# Substitutions in a minibinder against a Streptomyces ESAT-6-like protein

The target was an ESAT-6-like protein from Streptomyces.

Target sequence: MEITYSGVVEASNQVKTTANTIKEQLDSLNRRVEAVVATWDGETRRAFHDRHAGWQLKVDHMHQTLLKISTKLMEATDGYQANDLAQSRRFHG

Starting binder sequence: MSIKELIKLLKKVRVNIKELAKQQKEIIIEALDKAGSSKKTKSKIINLHDDVMSEVMESVEKLL

A model of the two together, with the target as the first chain:
């Protein structure tokens, strides 16, 4: 039983860790983009922000979706047979 | 400061995210195989991953 827990938990954690890494790289990129755009003036800056307005929402949606996939991995690996930690800390929204 | 430096950074991030997405997909596939998941379950999860990563990559491409 513990070996099966280890395999499932490891895969789920790796997906979460990679999702966080992707988000951090996109957040860092966004900060650098904003720093460059801040030196632009007038309508060019405004037009960029209009086109860029959905960036953070898309990054957040990607991050949430990847975390959901991590949860689905545990469900696909046999639901509750491999994991009987009946914990209230289960993700509940 | 330089637009050329920004474009170079965007291209580097694009490559990095693409590589990370590929690695993550392989981790997901391997885990689902070890769990004995059905073809339908594997396809649904892989499609969800691919769809959201395509969406992010398009947003990066728009900045180039």
């Amino acid at each position: 039983m513990e070996i099966t827990y280890s395999g499932v938990v490891e895969a789920s954690n790796q997906v979460k860790t990679t999702a966080n890494t992707i988000k951090e790289q996109l957040d860092s990129l966004n900060r650098r983009v904003e720093a460059v755009v801040a030196t632009w003036d007038g309508e060019t800056r405004r037009a960029f922000h209009d086109r860029h307005a959905g960036w953070q929402l898309k990054v957040d949606h990607m991050h949430q979706t990847l975390l959901k996939i991590s949860t689905k991995l545990m469900e696909a690996t046999d639901g509750y047979q491999a994991n009987d930690l009946a914990q209230s800390r289960r993700f509940h929204g | 400061m330089s637009i050329k430096e920004l474009i170079k950074l965007l291209k580097k991030v694009r490559v990095n995210i693409k590589e990370l997405a590929k690695q993550q997909k392989e981790i997901i596939i391997e885990a689902l195989d070890k769990a004995g998941s059905s073809k339908k379950t594997k396809s649904k999860i892989i499609n969800l991953h691919d769809d959201v990563m395509s969406e992010v990559m398009e947003s990066v491409e728009k900045l180039l």

All structures and binding outcomes here were computed, and none was measured by experiment.

## The middle of the binder helices and the turn between them

Carrying L48→M in its second helix, the binder was predicted to attach more firmly than the starting design. Leucine had packed against target T65 and I69. Methionine kept those contacts and also reached target K72, suggesting that a longer, flexible side chain covered this surface more fully. The mutant became the template, the design on which further substitutions were made and against which they were judged.

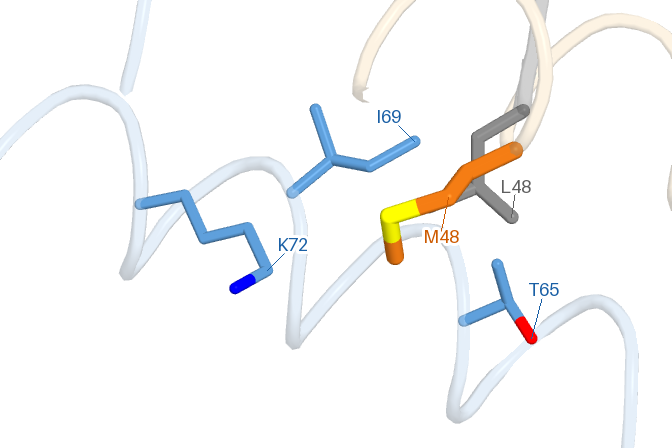
L48→M beside target T65, I69 and K72, with the old side chain in gray, the new one in orange and target residues in blue. Dashes in these pictures mark polar contacts in a single prediction; some don't hold up in repeat predictions, and the text doesn't count them.

With A35→G, near the end of the first helix, predicted binding suffered badly. Alanine had only grazed target V8 and A76, yet the glycine mutant could not be placed on the target with confidence. Glycine makes a backbone more flexible, so a less stable helix may have mattered more than the lost contacts. A35 was retained.

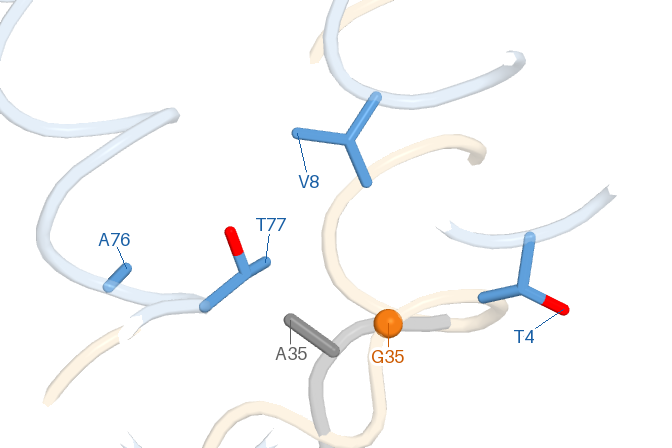
A35→G with target T4, V8, A76 and T77.

For N16→T, in the first helix, binding was expected to fall. Both side chains made only glancing contact with target Q25, so the contacts did not explain the loss. The template kept its asparagine.

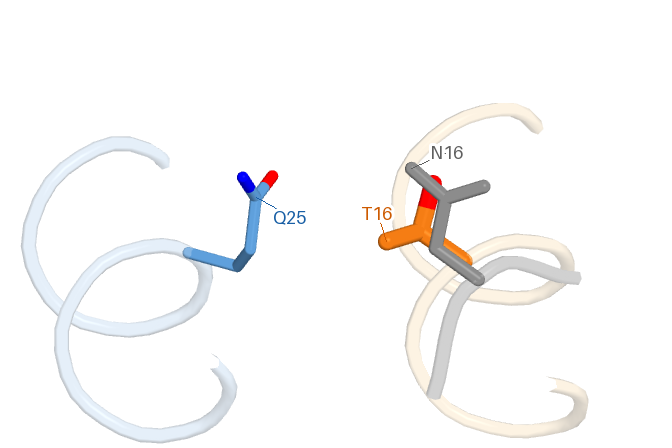
N16→T beside target Q25.

## Around target W40 and W55

The paired substitutions I3→E and T41→Y were predicted to be strongly affinity-enhancing. Glutamate lay against target W40 as isoleucine had, presumably using the nonpolar stem of its side chain. In the second helix, threonine had made no lasting contact, whereas tyrosine brushed target K72. These small differences hardly explained so large a gain, and neither substitution was tested alone. Both entered the template.

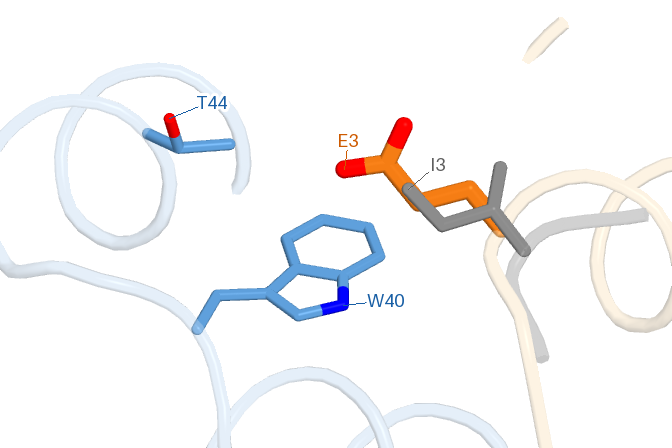
I3→E with target W40 and T44.

E55→K, in the second helix, amounted to a major setback for predicted binding. Glutamate had lightly touched target K58 and H61. Lysine found no stable partner, and binder V56 lost its packing against target L26. Repulsion between the new positive charge and target K58 was a plausible cause, and the substitution was discarded.

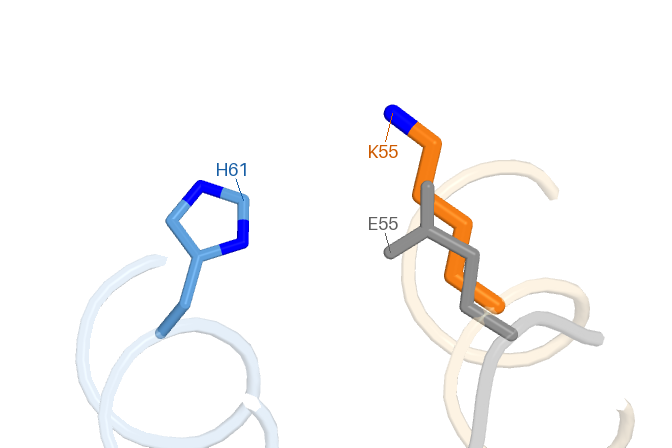
E55→K beside target H61.

The S59→M mutant showed a gain in predicted affinity. Serine had rested against target W55 alone, while methionine extended from the second helix across target L26, W55, K58 and V59. Elsewhere, binder V52 gained contact with target H61, although binder M53 and V60 lost their packing against target M62 and W55, respectively. Filling a largely nonpolar space probably outweighed those losses, and M59 joined the template.

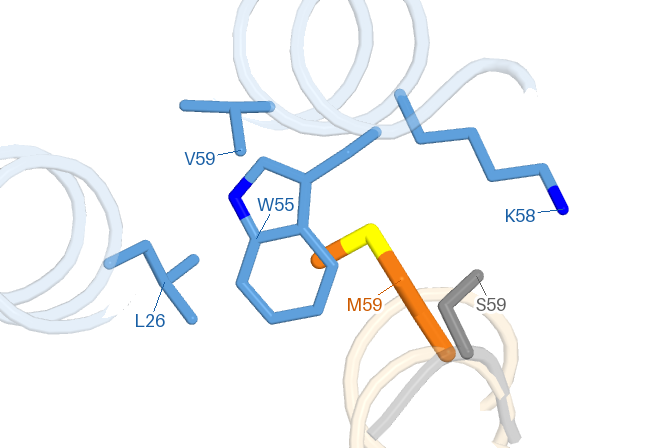
S59→M among target L26, W55, K58 and V59.

Carrying both E3→S and L6→K in its first helix, the binder was predicted to attach far less firmly. Serine kept only a trace of glutamate's contact with target W40. Lysine gave up leucine's packing against target V33 and V36, lying instead against target W40 with its charge near target R51. Binder N16 and I17 gained contacts with target Q25, while binder E55 lost its packing against target K58. Trading hydrophobic packing for charge repulsion seemed a likely cost, but the effects of the two substitutions could not be separated. Neither was kept.

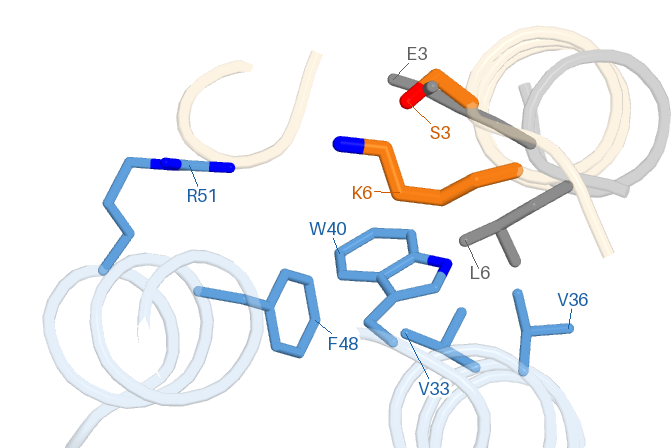
L6→K and E3→S with target V33, V36, W40, F48 and R51.

## The inward faces of the helices

With I45→D, in the second helix, computed binding suffered severely. Isoleucine had packed against target I69 and K72. Aspartate stayed against K72 and formed a salt bridge with it, but lost I69. Binder M48, M53 and E55 also lost packing against target K72, L66 and K58, respectively. The ion pair apparently could not replace the nonpolar contact, and I45 stayed.

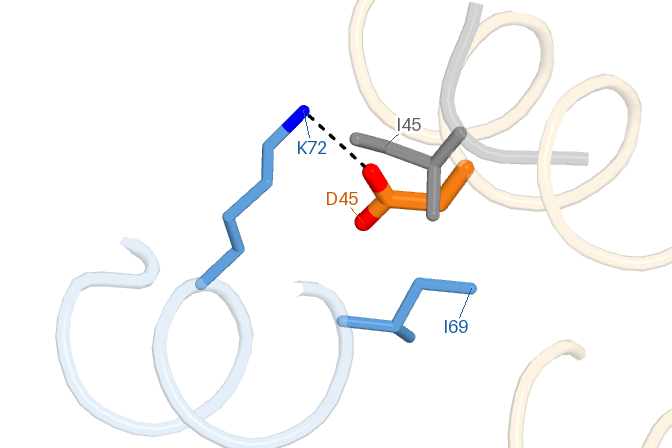
I45→D beside target I69 and K72.

For V60→D, binding was expected to fall steeply. Valine had only skimmed target L26 and W55, and aspartate held no steady contact. The effects spread along both helices, as binder L6, M53 and V56 lost packing against target V36, I22 and L26, respectively. A charge at the edge of the hydrophobic core may have disturbed how the helices sat together. The template was unchanged.

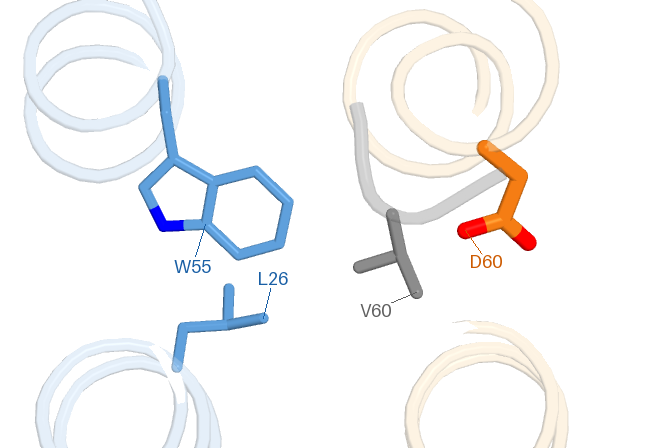
V60→D with target L26 and W55.

Q24→W, in the first helix, was predicted to be strongly affinity-reducing. Glutamine had fitted against target V15, T18 and L66, whereas the tryptophan mutant yielded no reliable bound arrangement. The rigid indole ring was probably too bulky for this site, and Q24 was kept.

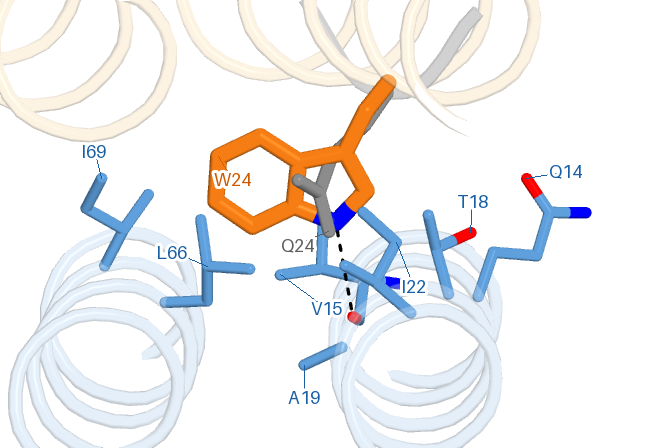
Q24→W among target Q14, V15, T18, A19, I22, L66 and I69.

I27→M, a helical turn farther along, was a setback for modelled binding. Isoleucine had contacted target A11 and Q14, but methionine retained only Q14, and binder M53 lost target I22. Binder I17 and H49 gained packing against target Q25 and I69, respectively, and binder Q24 gained a hydrogen bond to the backbone of target V15. These additions seemingly did not make up for the fit of the branched isoleucine, which remained in the template.

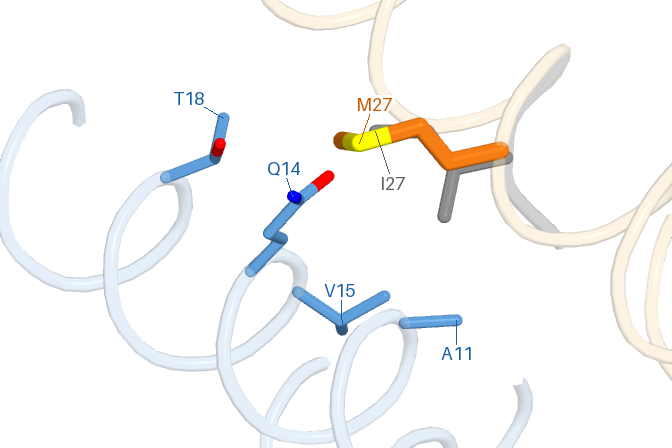
I27→M with target A11, Q14, V15 and T18.

## The flanks of the interface and the binder's N-terminus

The L9→A mutant gained predicted affinity. Leucine had packed against target L29 and R32, which alanine scarcely reached, so the contacts offered no explanation for the improvement. Relief of crowding, or alanine's strong preference for helices, may have contributed. A9 was carried into the template.

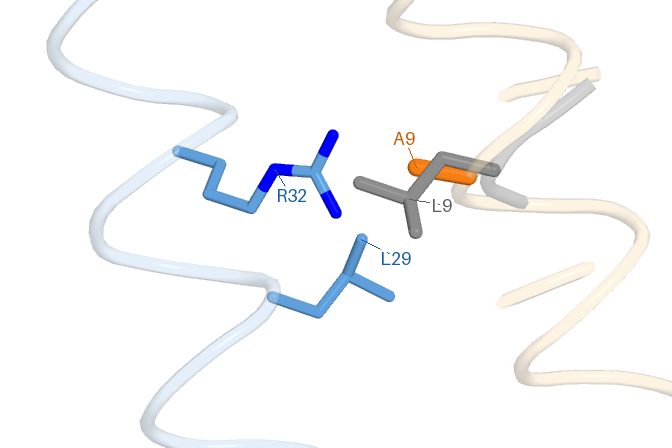
L9→A beside target L29 and R32.

Carrying M1→S, the binder was predicted to attach with about equal firmness. Neither residue engaged the target persistently from the loop at the start of the chain, consistent with a position outside the interface. The template kept M1.

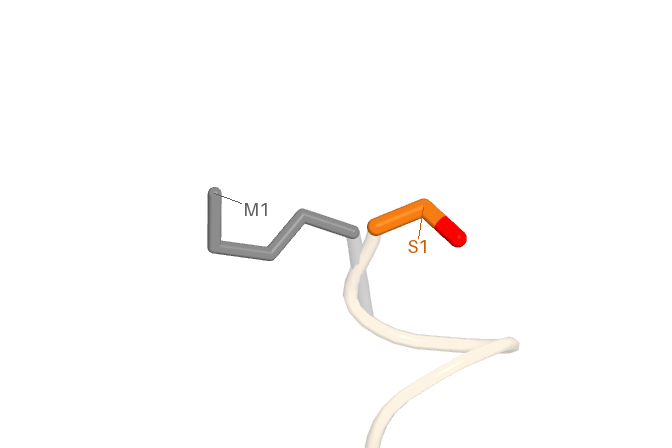
M1→S, with no target residue near enough to be drawn.

With E55→Y, predicted binding suffered. Glutamate in this template lay against target K58, and tyrosine added target H61. Binder Y41 also gained a hydrogen bond to the backbone of target K72, but binder A35 and M59 lost packing against target A76 and L26, respectively. Accommodating the ring may have shifted the binder at the expense of more useful contacts. The substitution was not adopted.

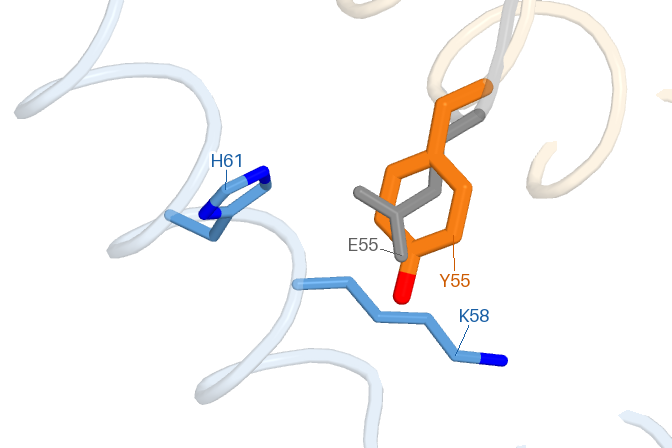
E55→Y beside target K58 and H61.

For V13→T together with N16→S, binding was expected to hold roughly steady. Threonine, similar in shape to valine, preserved the packing against target L29, and serine preserved the hydrogen bond that asparagine now made to target Q25. Binder Q24 gained a hydrogen bond to the backbone of target V15 without evident benefit. The template stayed as it was.

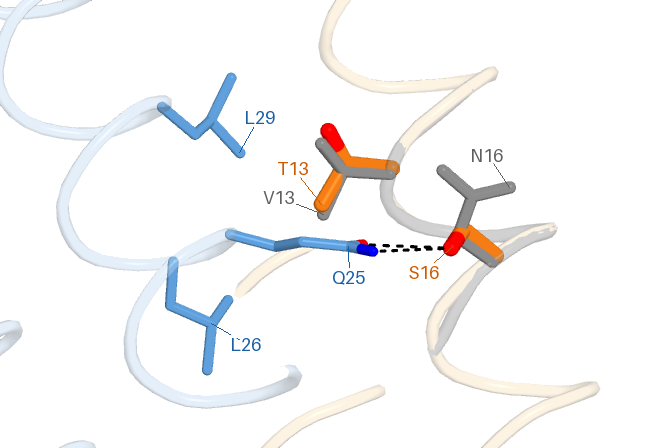
V13→T and N16→S with target Q25, L26 and L29.

E55→I was predicted to be approximately affinity-neutral and was not carried forward. Isoleucine leaned on target K58 just as glutamate had. A negative charge therefore seemed dispensable at binder position 55, and the earlier losses more likely reflected the positive charge of lysine and the bulk of tyrosine.

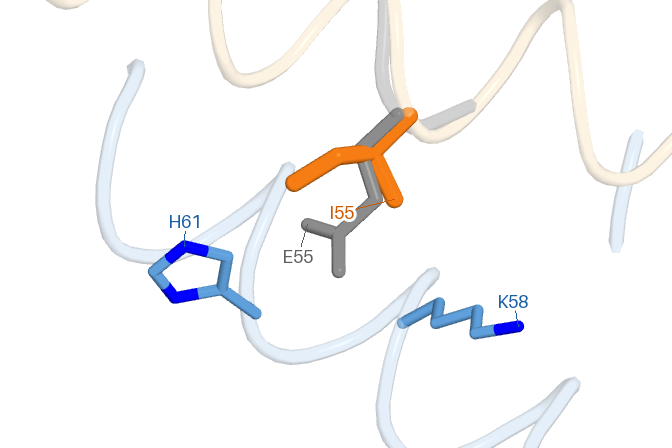
E55→I beside target K58 and H61.

V13→M amounted to an essentially neutral change in computed binding. Valine had contacted target L29, and methionine spread to target Q25 and L26 as well. However, binder I17 and M53 both lost their packing against target I22, so the gains and losses may have cancelled. V13 was retained.

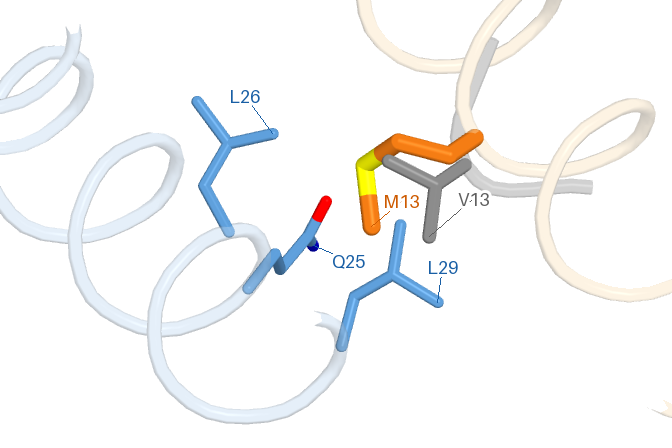
V13→M with target Q25, L26 and L29.

The S2→Q mutant remained near parity with the template in predicted affinity. At the start of the first helix, neither serine nor the longer glutamine made sustained contact with the target, and S2 was left in place.

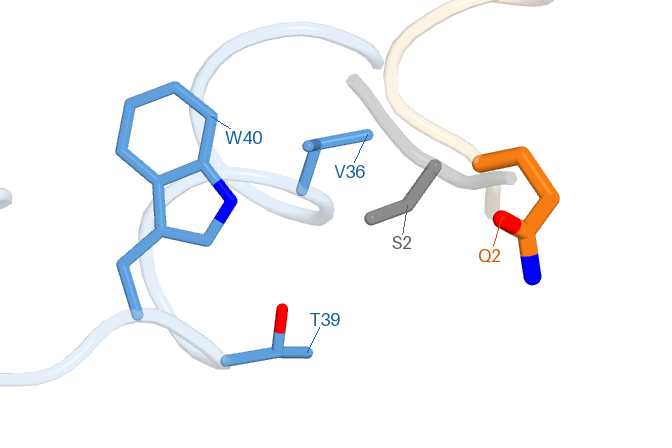
S2→Q with target V36, T39 and W40.

## The interface as a whole

The best design combined I3→E, L9→A, T41→Y, L48→M and S59→M. Its interface was modelled with confidence, and it was predicted to bind far better than the starting design.

Final binder sequence: MSEKELIKALKKVRVNIKELAKQQKEIIIEALDKAGSSKKYKSKIINMHDDVMSEVMEMVEKLL

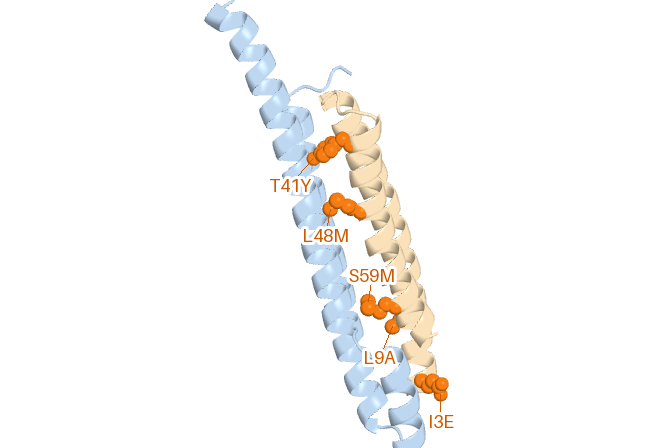
The final complex, with the target in pale blue, the binder in pale orange and side chains that differ from the start as orange spheres.

The predictions favored a pair of helices presenting a long, mostly hydrophobic face to this target. On the first helix, binder L6 covered target V33 and V36, binder L10 and V13 met target L29, and binder I17 and L20 met target I22. Farther along, binder Q24, I27 and I28 lay around target A11, Q14 and V15, and binder A31 and L32 met target L73. On the second helix, binder I45 covered target I69 and K72, binder V52, M53 and V56 lined the region of target M62 and L66, and binder L63 sat among target F48, H52 and W55. Many of these positions were never varied, so their importance was inferred from contacts alone.

Among the positions tested, the predictions favored long, flexible methionines at 48 and 59, branched hydrophobic residues at 27, 45 and 60, alanine at 9 and 35, and glutamine over tryptophan at 24. Binder E3 and Y41 were supported only as a pair. Positions 1, 2 and 13 tolerated the changes tried, and position 55 accepted glutamate or isoleucine.

The predictions disfavored aspartate at binder positions 45 and 60, even where it formed a salt bridge, as well as large aromatic rings at 24 and 55, glycine at 35, threonine at 16 and methionine at 27. They also disfavored lysine near the target's positive residues, at position 55 and possibly at 6. Added contacts were no guarantee of better predicted binding, and each had to be weighed against the packing lost elsewhere.